Designing a nanobody against a PadR regulator

How can a binder cover greasy side chains while accommodating the charges beside them? The helical site on this target, a transcription regulator PadR N-terminal domain-containing protein, mixes valine, leucine and isoleucine with lysine, arginine and acidic residues. All structures and binding effects here are computed, and would need confirming by experiment.

Target sequence: MTEAGPLHDLTAFQRDLLVVTAKNDGAKGLRLKAELEDLYGEEVNHGRLYPNLDTLVQKGLISKSERDKRTNEYRVTARGRRELSHHIRWLIAADDEVEA

Starting nanobody: QVKLEESGGGLVQAGRSLRLSCAASEHISSNYVLGWFRQAPGKERESVAVIIGNGGFTSYADSVKGRFTISRDNAKKTLYLQMNSLKPEDTAVYYCAALDLFRRLRPSWGQGTQVTVSS

Here is the predicted structure of the unmutated complex.
Amino acid sequence: MTEAGPLHDLTAFQRDLLVVTAKNDGAKGLRLKAELEDLYGEEVNHGRLYPNLDTLVQKGLISKSERDKRTNEYRVTARGRRELSHHIRWLIAADDEVEA
Amino acid sequence: QVKLEESGGGLVQAGRSLRLSCAASEHISSNYVLGWFRQAPGKERESVAVIIGNGGFTSYADSVKGRFTISRDNAKKTLYLQMNSLKPEDTAVYYCAALDLFRRLRPSWGQGTQVTVSS
């Protein structure tokens, strides 16, 4: 139960953002924004994007590093990779277990 | 729903290699997770390897790490599992699966392909 990990506390947007970051390891916020906009078919403004990136950083699931003075890169941490992998395996495998 | 069809299974000697293929009926977007699962007789189906998007994220079961490689070829709409250094305990029916990670619908599964590893 306590090992369920931090993904259960994430909003749907935060979970989507974590996946998008995993798909685009090392990407700038603008790239992540564009990926989410493609996914949702609507705009994702800065006021929604960056606080949620900060939440993922605070939870230790992604890291933020400075590419230059105006730009940050985001990567999934070792912990984030473990938690995401467990979640994905569970989602697919639970198709059998949950239905039972 | 996308339809999946596995191929490449068979009987092989321990220590040898085999490559499984999973053909998709249509292009699978980068929003999907694709994976290989296996089920041995009398055992629960278990995750072998998963891949997200075009290969930016992969993950392997501990029992196959370093021996198996998951990959995809978007032009051929095909998912692969390269299985090296096969062991008798790798004997199972292997299934490919696809799940839209953002919509959380039920996964699509292939029919399975038998891999039997003899000592």

Numbering is sequential along each chain rather than by an antibody scheme, and residues are the nanobody's unless marked as the target's. Each mutant is built on and compared with the incumbent, the best design so far.

1. Problem: S30 in CDR1 hydrogen-bonds to target K23, and L99 in CDR3 rests against target L91 and I92. After S30R and L99H, how well does the nanobody bind? Solution: Less well, by prediction, so the starting design stays. R30 forms salt bridges with target E35 and D38 but sits near target K23, and H99 keeps only target I92. Repulsion between positive charges and poorer nonpolar packing may outweigh the new bridges.

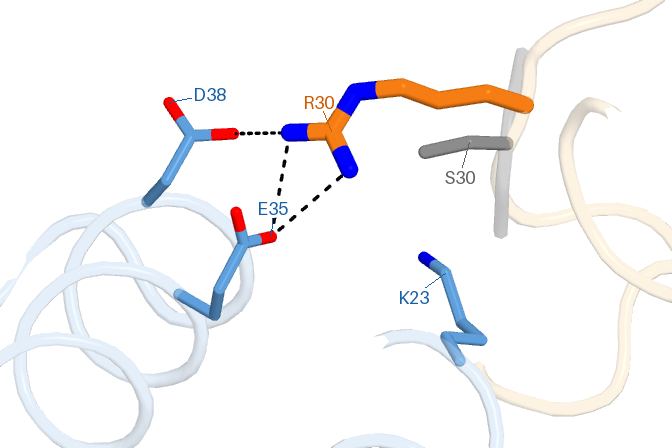
S30R, with the old side chain gray, the new one orange, and target K23, E35 and D38 blue. These views use one predicted model apiece and draw its polar contacts as dashes; the text counts only contacts that most of the models share.

2. Problem: S30 and N31 hydrogen-bond to target K23, and S59 in CDR2 to target S85 and R89. Describe the change in predicted affinity from S30T, N31M and S59N. Solution: Predicted affinity falls. T30 and N59 keep their partners, but the backbone bond at position 30 disappears, and M31 trades its hydrogen bond for packing against target V20, K23 and L39. Leaving the lysine less satisfied may be the cost.

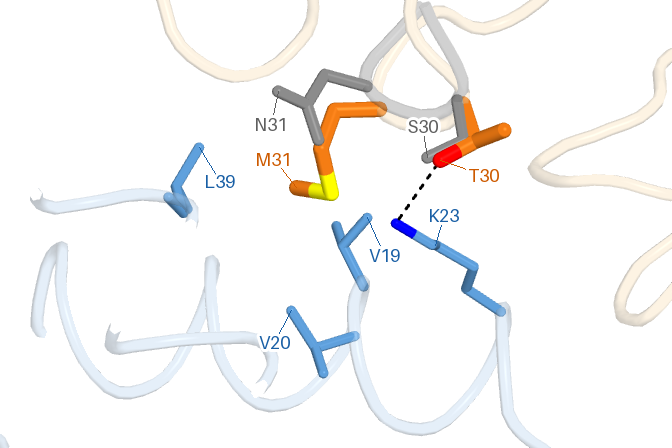
N31M and S30T beside target V19, V20, K23 and L39.

3. Problem: S59 bonds to target S85 and R89, while L101 in CDR3 touches target V19. Should we worry about S59K with L101D? Solution: Yes, binding is predicted to worsen greatly. No reliable bound structure emerges, so the new contacts are unknown. Plausibly, lysine repels target R89 and aspartate suits a nonpolar patch poorly.

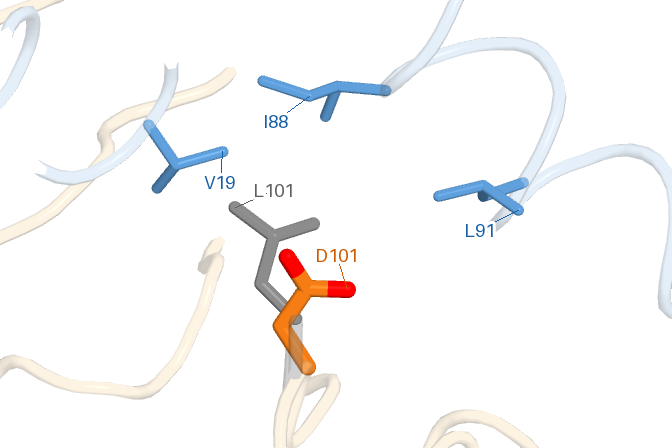
L101D laid onto the earlier design's pose, with target V19, I88 and L91.

4. Problem: S30 and N31 bond to target K23, and F57 in CDR2 lies against target A22, R81 and L84. How well does the nanobody bind after S30A, N31T and F57Y? Solution: It is expected to bind far less well. A30 and T31 merely graze the lysine, Y57 loses target L84, and the T58 backbone releases target R81. The missing hydrogen bonds probably contribute.

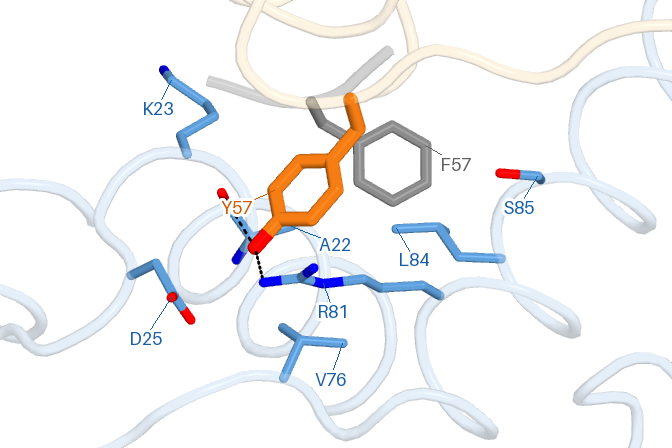
F57Y among target A22, K23, R81, L84 and S85.

5. Problem: F57 covers target A22, R81 and L84, and S59 bonds to target S85 and R89. What happens to predicted affinity with F57L and S59Y? Solution: Predicted affinity drops. L57 does not reach target L84, and Y59 leans on the serine's former partners without hydrogen-bonding. Target K23 also loses I52 and the S30 backbone bond, suggesting a looser fit overall.

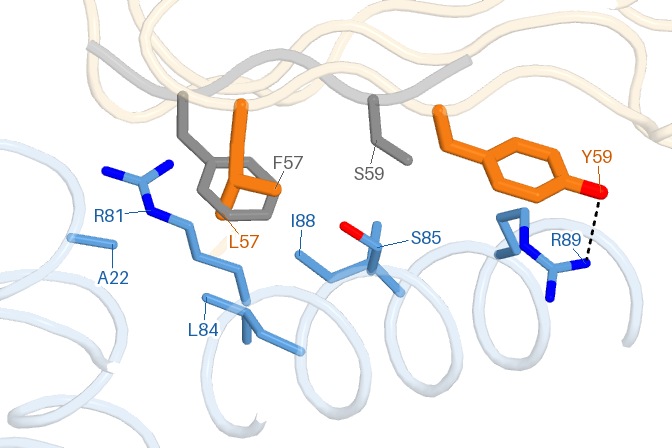
F57L and S59Y with target A22, R81, L84, S85 and R89.

6. Problem: I52 in CDR2 contacts target K23 and I88, and F102 in CDR3 nestles among target D16, V19, V20 and L39. Are I52R and F102Q cause for concern? Solution: Yes, predicted binding is much weaker, and the nanobody cannot be placed with confidence. A likely reason is that charged and polar groups replace two hydrophobic contacts, with arginine also near target K23.

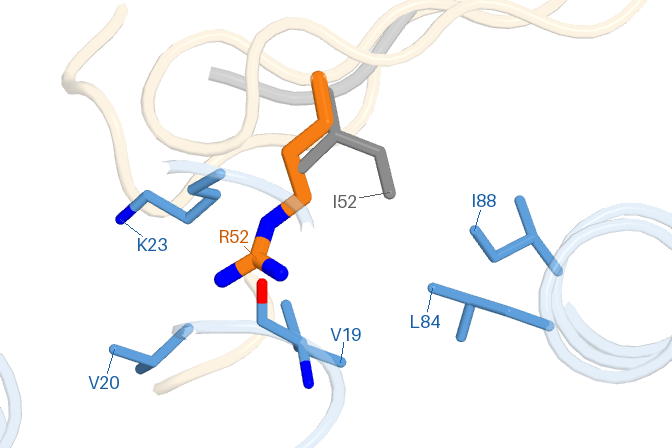
I52R laid onto the earlier design's pose, with target V19, K23, L84 and I88.

7. Problem: V33 in CDR1 touches target I88 and I92, I52 touches target K23 and I88, and L99 touches target L91 and I92. After V33A, I52L and L99V, how well does the nanobody bind? Solution: Better, by prediction, and this mutant becomes the incumbent. A33 keeps target I88, V99 keeps target I92, and L52 meets target A22 and K23. Reshaped nonpolar side chains may seat more comfortably, though no single mutation can be credited.

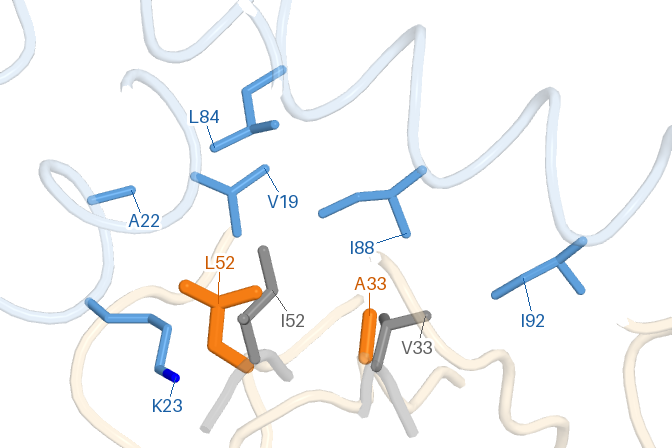
I52L and V33A facing target A22, K23, I88 and I92.

8. Problem: F57 now rests on target R81 and L84, V99 on target I92, and L101 on target V19. Describe the predicted effect of F57W, V99Y and L101Y. Solution: Predicted affinity falls. W57 reaches target A22, S85 and I88, Y99 adds target L91, and Y101 hydrogen-bonds to target H87. However, A33 and V50 lose target I88, and S30 loses a bond to target K23. The larger rings may prop the surfaces apart.

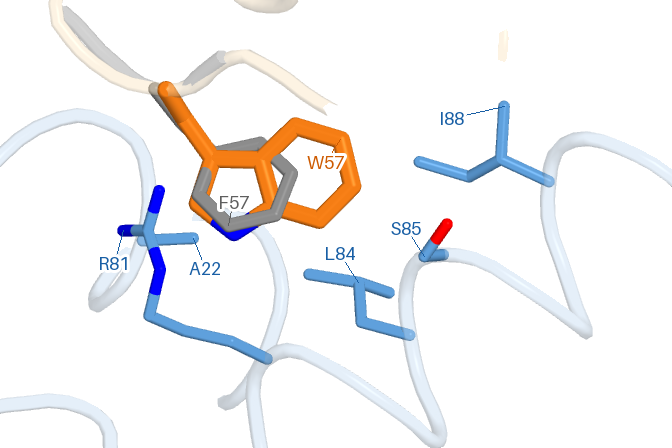
F57W with target A22, R81, L84, S85 and I88.

9. Problem: L52 sits against target A22 and K23, and L101 against target V19. Should L52N and L101F worry us? Solution: Yes, binding is predicted to deteriorate sharply. With no dependable model of the complex, contacts cannot explain this. Asparagine may be too polar for its position, or phenylalanine too bulky.

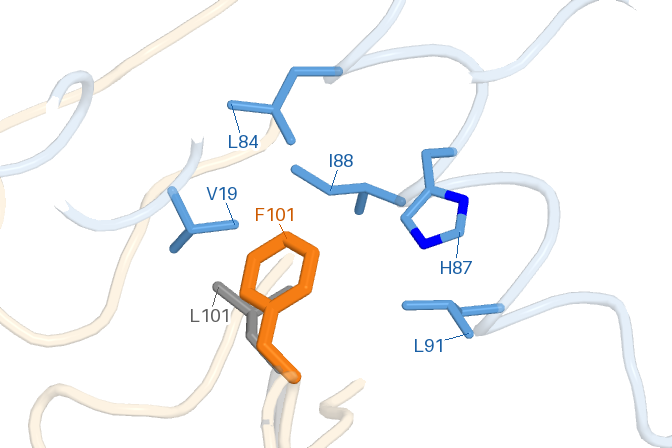
L101F near target V19, H87, I88 and L91.

10. Problem: V99 and P107, both in CDR3, touch target I92. How well does the nanobody bind after V99L and P107T? Solution: It is expected to bind about as well, and the incumbent stays. L99 adds target L91, and T107 hydrogen-bonds to target D95 and the backbone of target I92. Meanwhile A33 and V50 lose target I88, so gains and losses may cancel.

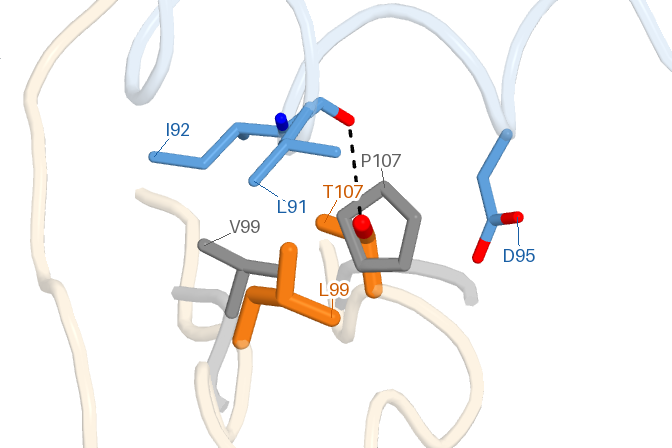
P107T and V99L beside target L91, I92 and D95.

11. Problem: The T58 backbone in CDR2 bonds to target R81, and F102 contacts target D16, V19, V20 and L39. How does predicted affinity respond to T58I and F102L? Solution: Predicted affinity declines. I58 has no lasting target contact, and L102 misses target V20. Either the lost bond or leucine's smaller surface could be responsible.

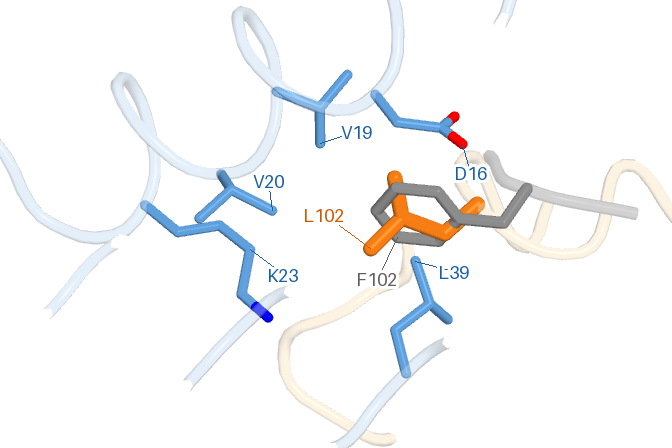
F102L among target D16, V19, V20 and L39.

12. Problem: N31 bonds to target K23, and L52 touches target A22 and K23. Is there reason to worry about N31W with L52A? Solution: Yes, binding is predicted to weaken. W31 settles on target V19, V20 and L39, while F102 loses both valines, and A52 only brushes target I88. Tryptophan seems to compete with F102 for one patch, and alanine may leave a gap.

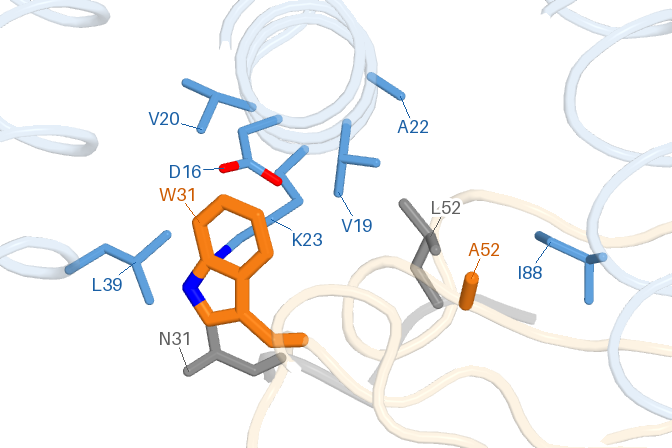
N31W and L52A with target V19, V20, A22, K23, L39 and I88.

13. Problem: Neither G56 in CDR2 nor R103 in CDR3 touches the target consistently. After G56A and R103K, how well does the nanobody bind? Solution: It is predicted to bind better, and both mutations join the incumbent. A56 lies against target K23, while K103 still has no regular partner. The added methyl group is a plausible explanation, but it is not tested alone.

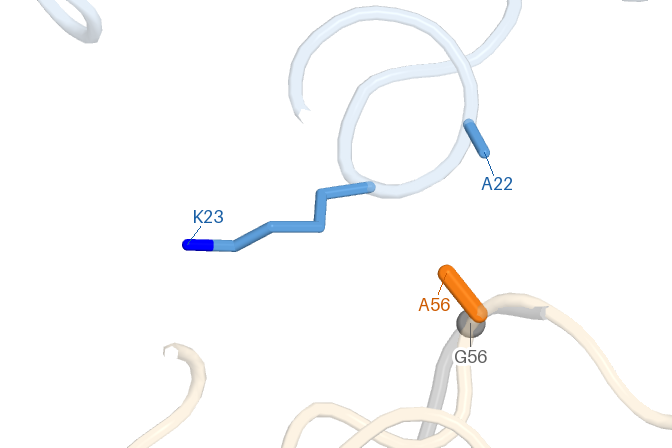
G56A beside target A22 and K23.

14. Problem: In CDR3, R106 grazes target D95, and P107 rests on target I92 and D95. Describe the change in predicted affinity from R106Y and P107Y. Solution: Predicted affinity falls steeply. Y106 leans on target D95, but Y107 makes no persistent contact. Losing proline's fit, and a positive charge near the target's acidic end, may both matter.

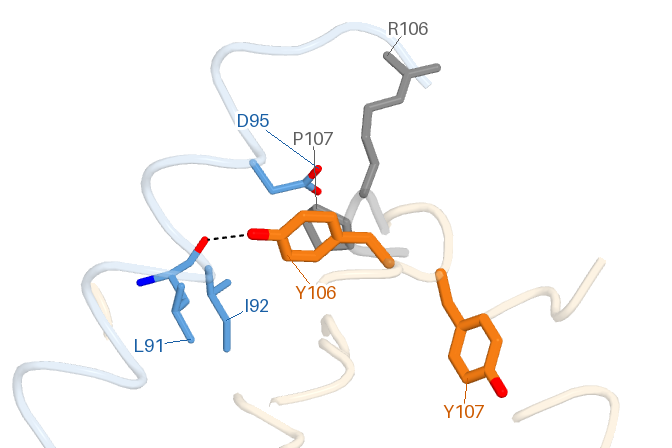
R106Y and P107Y, with the old nanobody laid onto the new pose, near target L91, I92 and D95.

15. Problem: L52 touches target A22 and K23, V99 now touches target L91 and I92, and R106 skims target D95. Should we be concerned about L52Y, V99F and R106N? Solution: Yes, binding is predicted to worsen. The nanobody shifts, with Y52 hydrogen-bonding to target R81 and S85, N106 bonding to target E97, and F99 keeping the valine's partners. S30 loses its bonds to target K23, and V50 loses target I88, perhaps the price of accommodating the rings.

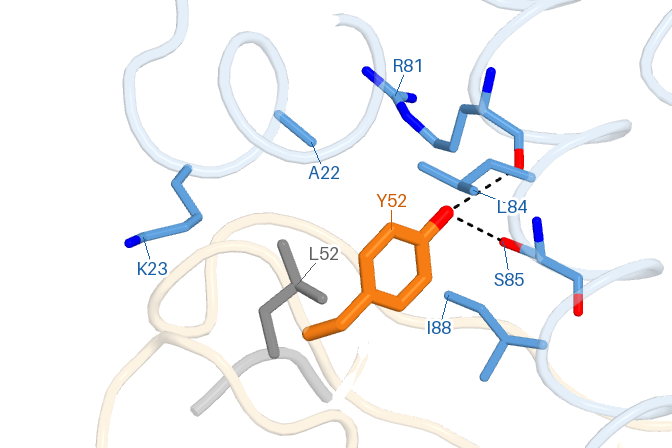
L52Y among target A22, K23, R81, L84, S85 and I88.

16. Problem: V50 in CDR2 contacts target I88, while D100 in CDR3 has no regular target partner. How well does the nanobody bind after V50L and D100H? Solution: Better, by prediction, so both are kept. L50 spans target S85 and I88, although F57 loses target S85, and H100 just brushes target L91. Leucine's longer reach may fill space, and removing a negative charge may also help; the two effects are not separated.

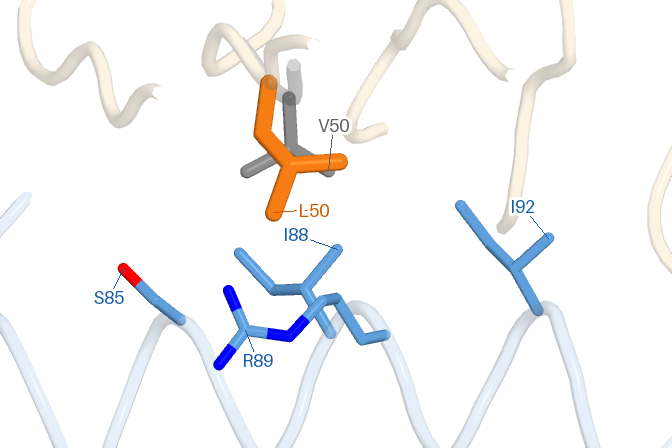
V50L facing target S85, I88, R89 and I92.

The best design overall carries V33A, V50L, I52L, G56A, L99V, D100H and R103K. Its interface is modelled with confidence, and it is predicted to bind far better than the starting nanobody.

Final nanobody: QVKLEESGGGLVQAGRSLRLSCAASEHISSNYALGWFRQAPGKERESVALILGNGAFTSYADSVKGRFTISRDNAKKTLYLQMNSLKPEDTAVYYCAAVHLFKRLRPSWGQGTQVTVSS

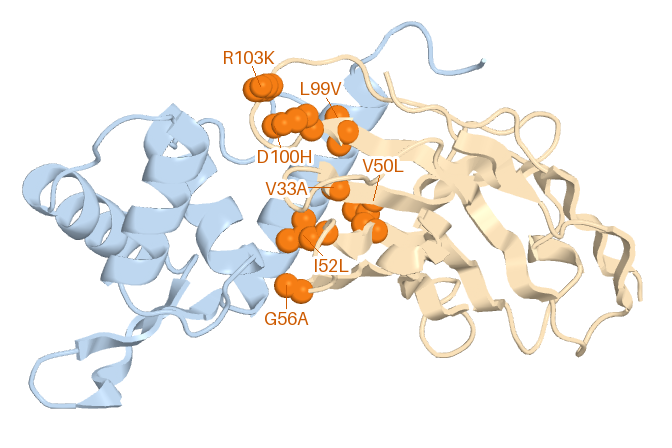
The whole final complex, with the target pale blue, the nanobody pale orange, and side chains that differ from the start as orange spheres.

What does this target want? The predictions favor close nonpolar packing from modestly sized side chains: A33 and L50 on target I88, L52 and A56 around target K23, valine or perhaps leucine at 99 on target L91 and I92, and L101 on target V19. P107 and framework F37 and W109 also cover target I92. Phenylalanine is preferred at 57, against target R81 and L84, and at 102, against target V19, V20 and L39.

Around this core, the predictions favor small hydrogen-bonding residues: S30 and N31 for target K23, the T58 backbone for target R81, and S59 for target S85. R106 supplies a positive partner for target D95. They disfavor charged or polar replacements at 52, 101 and 102, aromatic rings at 31, 52, 99, 101 and 107, and new contacts that displace existing ones. Because the mutations come in groups, each preference for a single position remains an inference.